# Reading a nanobody interface, mutation by mutation

The starting design is a 124-residue nanobody that sits against a helical face and neighbouring loops and strands of a plasmid stabilization protein from Cyanobacteriota. All structures and outcomes here are computed predictions, and none comes from an assay.

Target sequence (possibly a single domain): MNTQYLPSFIKDLKALKSTPVFEPIQALVFAEIPNITKFEDIANLKKLKGYENAYRIRLGDYRIGVVFDG

Starting nanobody: QVQLVESGGGLVQAGGSLRLSCAASRRSFTYYNAAWFRQAPGKEREFVAKISDDGSSTTYGDSVKGRFTISRDNAEYLVYLQMDSLKPEDTAVYYCAAGSVLGRRNFARNFKYWGQGTQVTVSS

The two are predicted to dock like this:
């Protein structure tokens, strides 16, 4: 699966560098999501109401916004 | 990197109970799903139980459903497996594992971090 990352996301991730959630988020977005073959097989994914292609992934108290365009 | 250490294994009579513990080395563990797998000699690793990162969801293998209970204490970086009504076929090395919250499947390959295992032996 091809992935692109907003500059604002990269900035937010860098701000988390000293926190326990940094490594899990880094592994999730840079290793795990790119290796997914079917988007519908992703657990912990919730569709955002009012948006056609927008979803969120819950990781503890954090939410990661994802846009999926097929 | 998360290091996982299991404890609580041992020898127990059939019908007895045992509680396994899995201690994690880092707070980042609280952002992963946790699971127990087991492996008997000459067999592939078998899924036993999974608990979500926040503890809100649990899943069990068919052979242990109703007898085993997975739980976690994120304040202490611990995951437990309470094993009741033990049978000789439950004899195995039990492994603690941690993996991504994204996986719906309970396959061993979906888990990134593994402990070294603790032996459980159930005598008749």

Numbering runs sequentially along each chain rather than following an antibody scheme. In CDR1, the binder's Y31 lies against target P20, V21, P24, L59, G60 and Y62. In CDR2, its D53 and D54 form salt bridges with target R58. In CDR3, its L102 nestles among target L28, I33, I42 and I57, while its S100 hydrogen-bonds to target E32.

Every mutation is in the binder. Each candidate is built from and compared with the current lead, initially the starting design.

## Candidate 1

Q: What follows from R to S at position 26 and Y to F at position 113?

A: The prediction is essentially unchanged, and the lead stays. Position 26 makes no lasting contact either way. Phenylalanine lacks the hydroxyl that bonded to target E23, but the binder's Q1 backbone now bonds there, perhaps compensating.

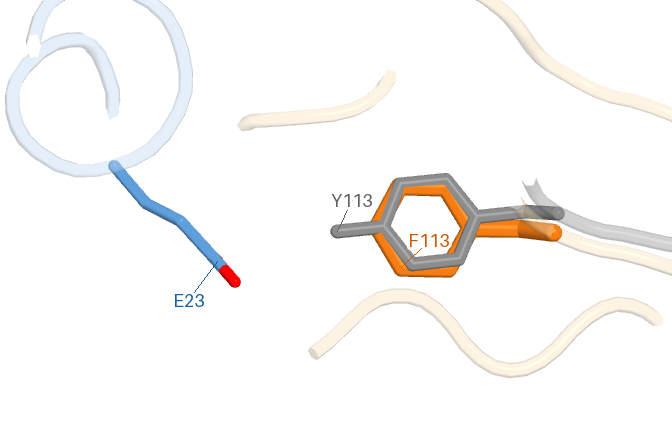
Y to F at position 113 beside target E23, with the old side chain gray, the new one orange and target residues blue. Only one of the repeated predictions is pictured each time, with dashes for its possible hydrogen bonds; the text goes by what most predictions agree on, which may be fewer bonds.

## Candidate 2

Q: How does the design fare with D to R at position 54, S to P at position 100 and L to P at position 102?

A: It is disfavored by the calculation and cannot be placed reliably. Arginine would repel target R58, aspartate's former partner. The prolines remove the hydroxyl that bonded to target E32 and the leucine that packed against target L28 and I42. Any of these could be responsible.

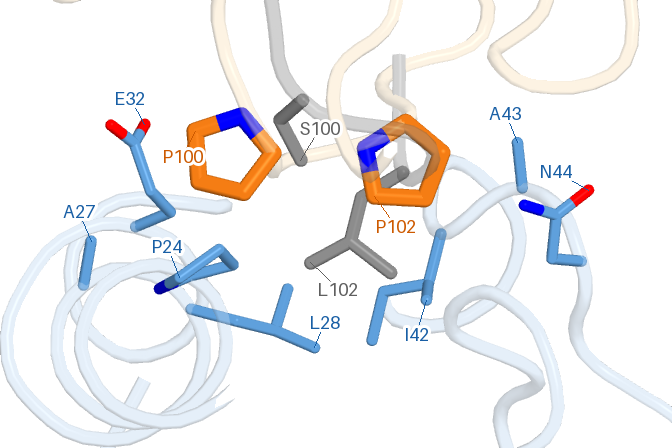
The prolines at positions 100 and 102, with target L28, E32, I42 and A43.

## Candidate 3

Q: What about R to V at position 27 with D to N at position 53?

A: The modelled interaction gets weaker, and the pose becomes uncertain. The binder's R27 rested on target P20, and its D53 paired with target R58. Neutral asparagine cannot make that salt bridge, although the shorter valine may also contribute.

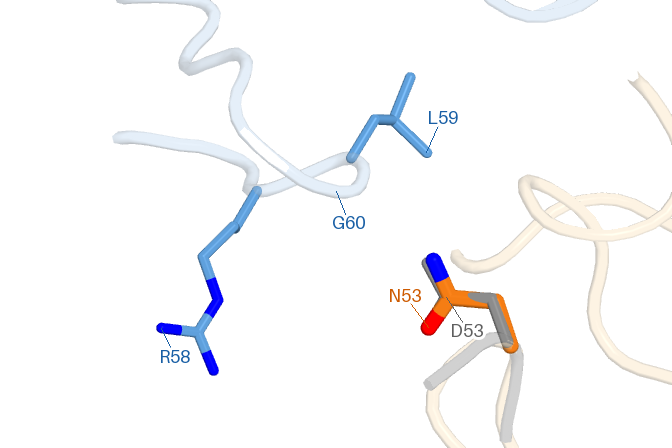
D to N at position 53, with target R58, L59 and G60.

## Candidate 4

Q: In CDR3, what comes of G to N at position 99 and K to N at position 112?

A: The pair comes out ahead in the prediction and becomes the current lead. Glycine made no steady contact, and lysine only grazed target A27. Both asparagines now press against target E32, and N112 hydrogen-bonds to it. Amides suit a carboxylate, which may outweigh losing the binder's D54 salt bridge to target R58.

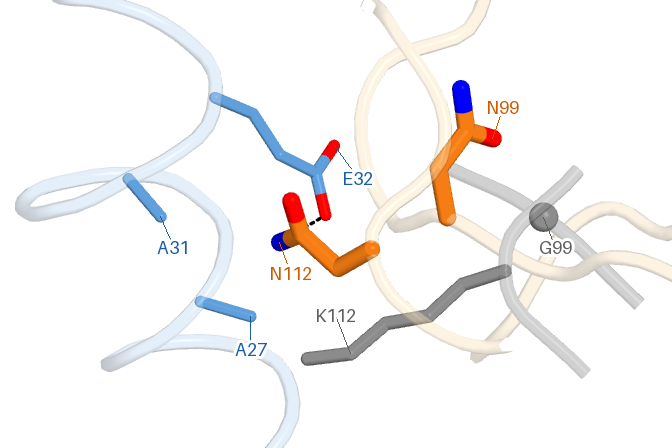
The asparagines at positions 99 and 112, with target A27, A31 and E32.

## Candidate 5

Q: In CDR1, what comes of S to N at position 28 and Y to D at position 31?

A: The modelled interaction gets much weaker, with no dependable pose. Serine hydrogen-bonded to target E23, while tyrosine covered the largely nonpolar patch around target P20, V21, P24 and L59. A small, charged aspartate seems ill suited there, though its effect is not isolated.

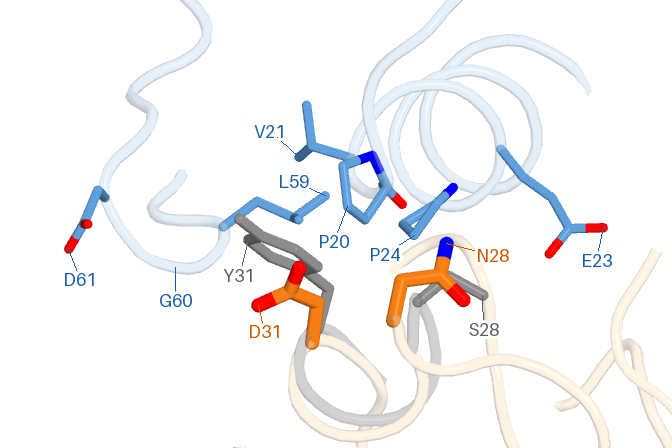
N28 and D31 laid onto the earlier design's pose, with target P20, V21, E23, P24 and L59.

## Candidate 6

Q: How do R to Y at position 27 and R to H at position 109 compare with the lead?

A: They come out behind in the prediction, and the placement is unclear. The binder's R27 touched target P20, and its R109 hydrogen-bonded to target T37 and the N35 backbone. Histidine may be too short to keep those bonds, but either mutation could matter.

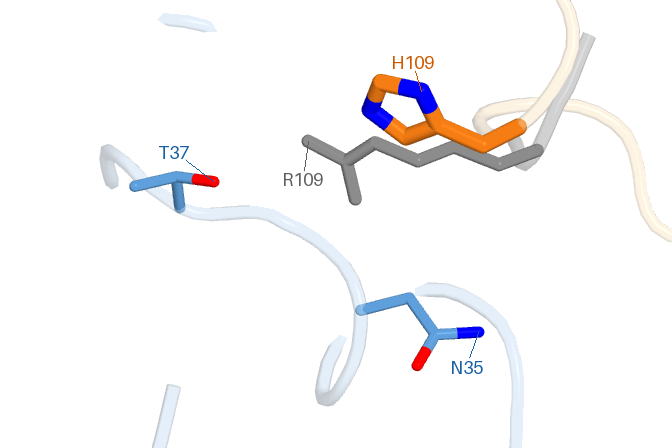
R to H at position 109, with target N35 and T37.

## Candidate 7

Q: What does V to L at position 101 do?

A: It is favored by the calculation and carried forward. Like valine in the preceding lead, leucine packs against target L28, E32 and I42 and bonds to E32 through its backbone. It may fill this hydrophobic hollow better. The contacts alone do not explain the gain, since packing on target I36 and hydrogen bonds elsewhere are lost.

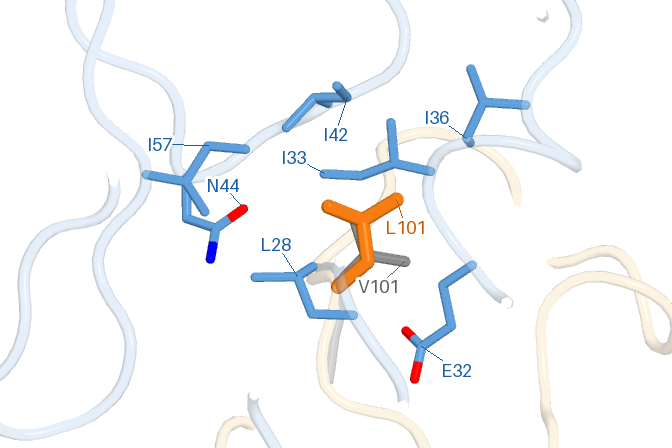
V to L at position 101, with target L28, E32, I33, I36, I42 and I57.

## Candidate 8

Q: What follows from Y to N at position 31, L to Q at position 101 and L to Y at position 102?

A: This candidate comes out far behind in the prediction and finds no convincing pose. Polar amides replace the side chains that covered target P24 and L28. A bulky tyrosine might also disturb the backbone pairing between binder position 102 and target A43.

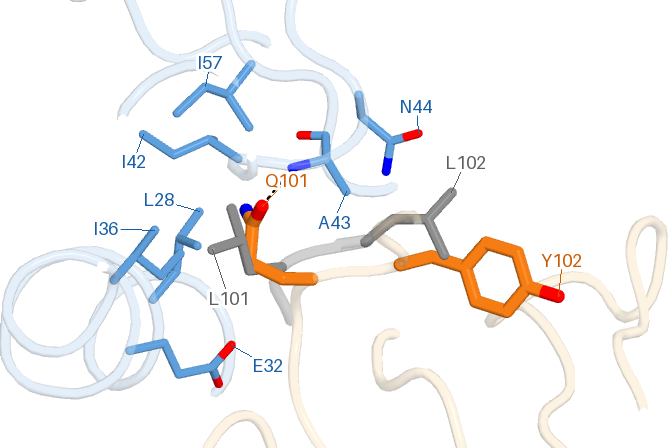
Q101 and Y102, with target L28, E32, I42, A43 and N44.

## Candidate 9

Q: What does Y to S at position 31 do?

A: The calculation strongly disfavors it, and the binder's position is left uncertain. This mutation stands alone, so the loss traces to position 31. Serine keeps a hydroxyl but lacks the ring that spanned target P20, V21, P24 and G60, suggesting that broad packing is what counts.

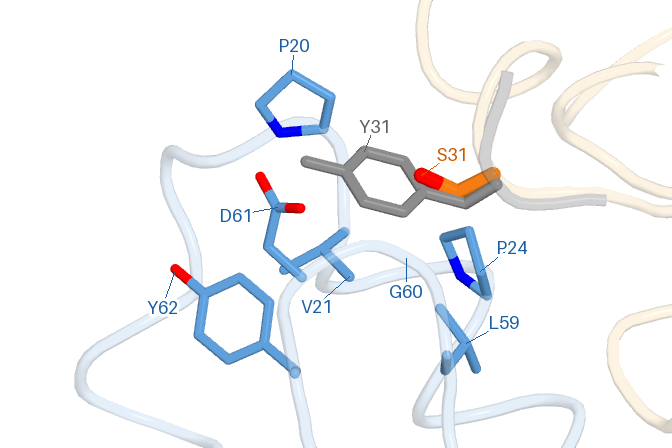
Y to S at position 31, with target P20, V21, P24, L59 and G60.

## Candidate 10

Q: How does the design fare with S to T at position 100, L to V at position 102 and G to M at position 103?

A: The modelled interaction gets stronger, making this the current lead. Serine touched target L28 and bonded to the P24 backbone; threonine packs against target P24, E32 and L59 and adds a hydrogen bond to E32. Valine keeps leucine's backbone pairing with target A43. Where glycine hardly reached the surface, methionine lies across target I36, D41 and I42. Added nonpolar contact plausibly helps, but no mutation earns sole credit.

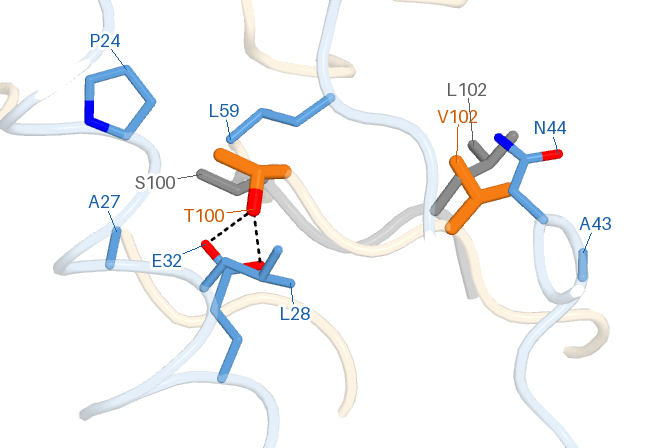
T100 and V102, with target P24, E32, A43, N44 and L59.

## Candidate 11

Q: What about Y to F at position 31 with L to T at position 101?

A: The modelled interaction weakens sharply. Phenylalanine keeps tyrosine's contacts. Threonine gains a hydrogen bond to target E32 but loses leucine's packing against target L28, I33, I42 and I57, and the binder's N99 and N112 lose contacts with E32. Position 101 is therefore the likelier cause.

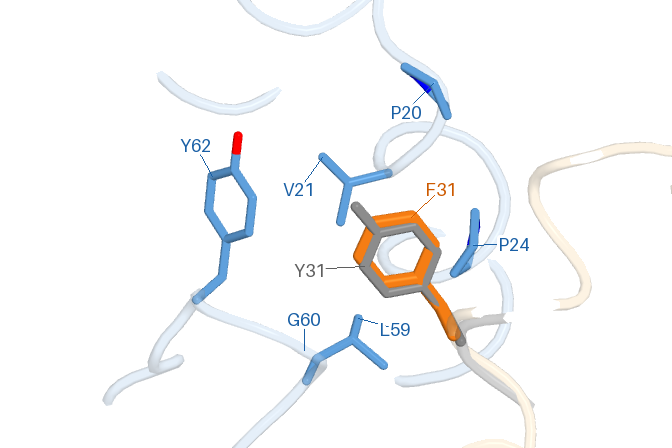
Y to F at position 31, with target P20, V21, P24, L59 and G60.

## Candidate 12

Q: What comes of A to P at position 34 and F to Y at position 111?

A: The calculation favors the pair, which joins the lead. Neither position steadily touches the target before or after, and hydrogen bonds from the binder's N99 and N112 disappear. The contacts leave the gain unexplained; an effect on loop shape is only a guess.

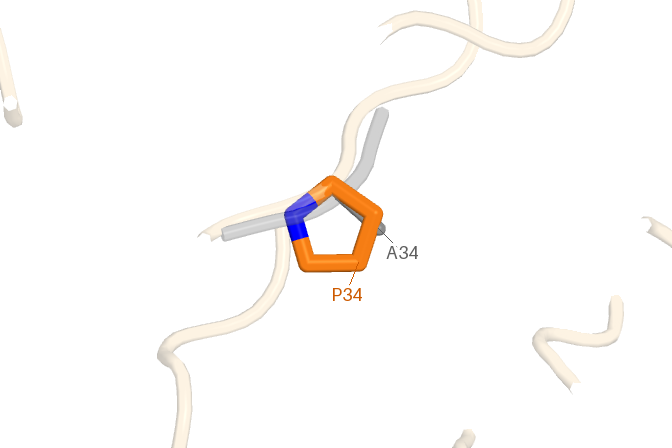
A to P at position 34, with no target residue near enough to draw.

## Candidate 13

Q: How do S to I at position 28 and N to D at position 112 compare with the lead?

A: They fall far behind in the prediction, without a trustworthy pose. Isoleucine cannot supply serine's hydrogen bond to target E23, and aspartate puts negative charge where asparagine touched target E32. Both mutations seem mismatched to these glutamates.

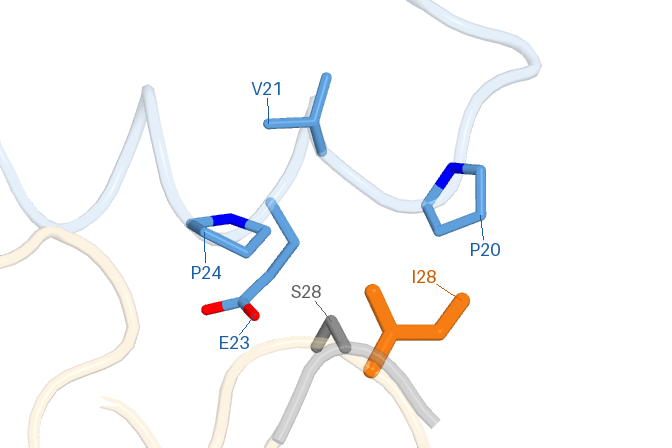
S to I at position 28 laid onto the earlier design's pose, with target P20, V21, E23 and P24.

## Candidate 14

Q: What follows from R to H at position 26, R to Q at position 105 and Y to V at position 113?

A: The set is heavily disfavored by the calculation, and no reliable pose emerges. The arginines lay against target E23 and loosely near target D41, while tyrosine packed against target A27 and E32. Losing positive charge beside acidic residues could hurt, as could losing the ring.

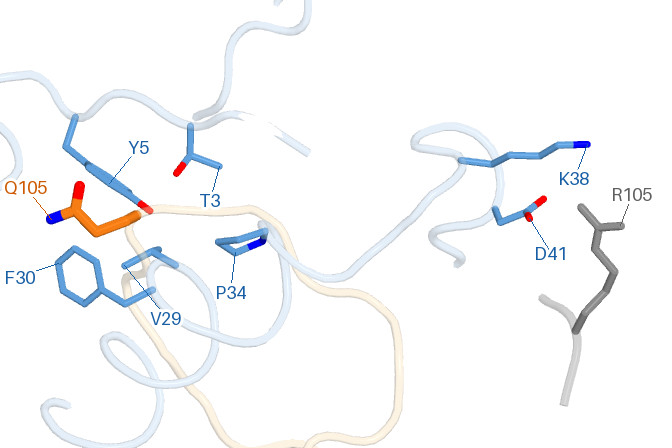
R to Q at position 105 laid onto the earlier design's pose, with target F30, P34, K38 and D41.

## Candidate 15

Q: How does the design fare with L to R at position 101 and N to S at position 112?

A: The modelled interaction gets much weaker. Arginine forms a salt bridge with target E32 but gives up leucine's packing against target I33, I42 and I57. Serine only brushes E32, where asparagine packed. The new charge pair apparently cannot repay the lost packing.

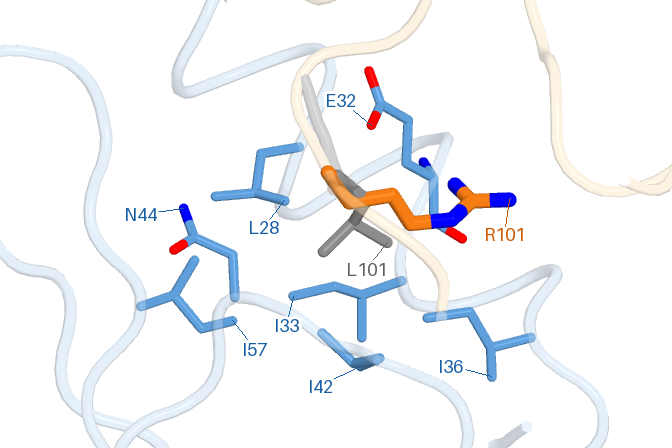
L to R at position 101, with target L28, E32, I33, I42 and I57.

## Candidate 16

Q: What about Y to K at position 31 with L to R at position 101?

A: The pair comes out far behind in the prediction, with its pose unresolved. Charged side chains replace the tyrosine over target P24 and the leucine among target L28, I33 and I57. Both sites probably prefer nonpolar partners.

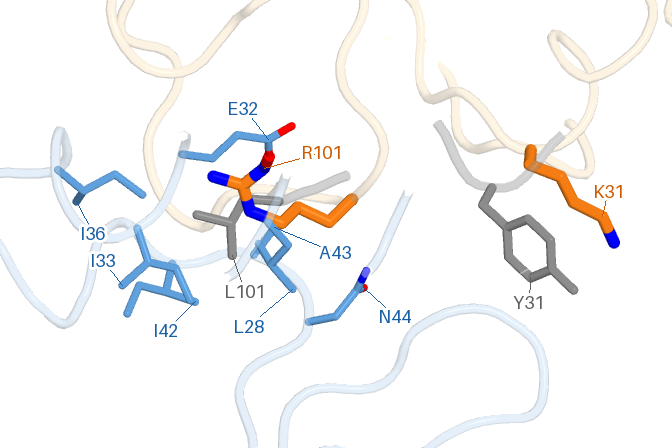
K31 and R101, with target L28, E32, I33 and I42.

## What this target wants

Candidate 12 is the best design overall, far ahead of the start in the prediction and with a confidently modelled interface. It carries P34, N99, T100, L101, V102, M103, Y111 and N112.

Final sequence: QVQLVESGGGLVQAGGSLRLSCAASRRSFTYYNPAWFRQAPGKEREFVAKISDDGSSTTYGDSVKGRFTISRDNAEYLVYLQMDSLKPEDTAVYYCAANTLVMRRNFARNYNYWGQGTQVTVSS

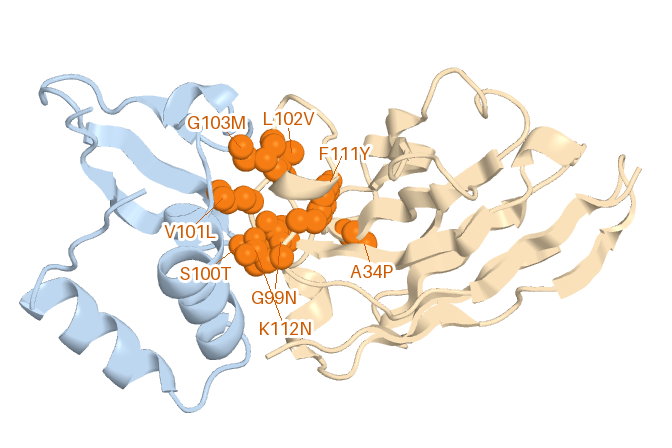
The final complex, with the target pale blue, the binder pale orange and side chains that differ from the start as orange spheres.

The predictions favor two hydrophobic anchors, each supported by a single-mutation candidate. Binder position 31 appears to need a broad ring, here tyrosine, over target P20, V21, P24 and L59. Position 101 does best with leucine among target L28, I33, I42 and I57.

Evidence for the other positions comes from combined mutations. The favored design surrounds target E32 with neutral polar side chains at binder positions 99, 100 and 112, plus Y113. Its V102 pairs backbones with target A43, and its M103 covers target I36 and I42. It also keeps S28 hydrogen-bonded to target E23 and D53 paired with target R58.

The predictions argue against small polar or charged residues at either anchor, even when they add a hydrogen bond or salt bridge. More tentatively, they discourage prolines at binder positions 100 and 102, and like charges facing target E32 or R58.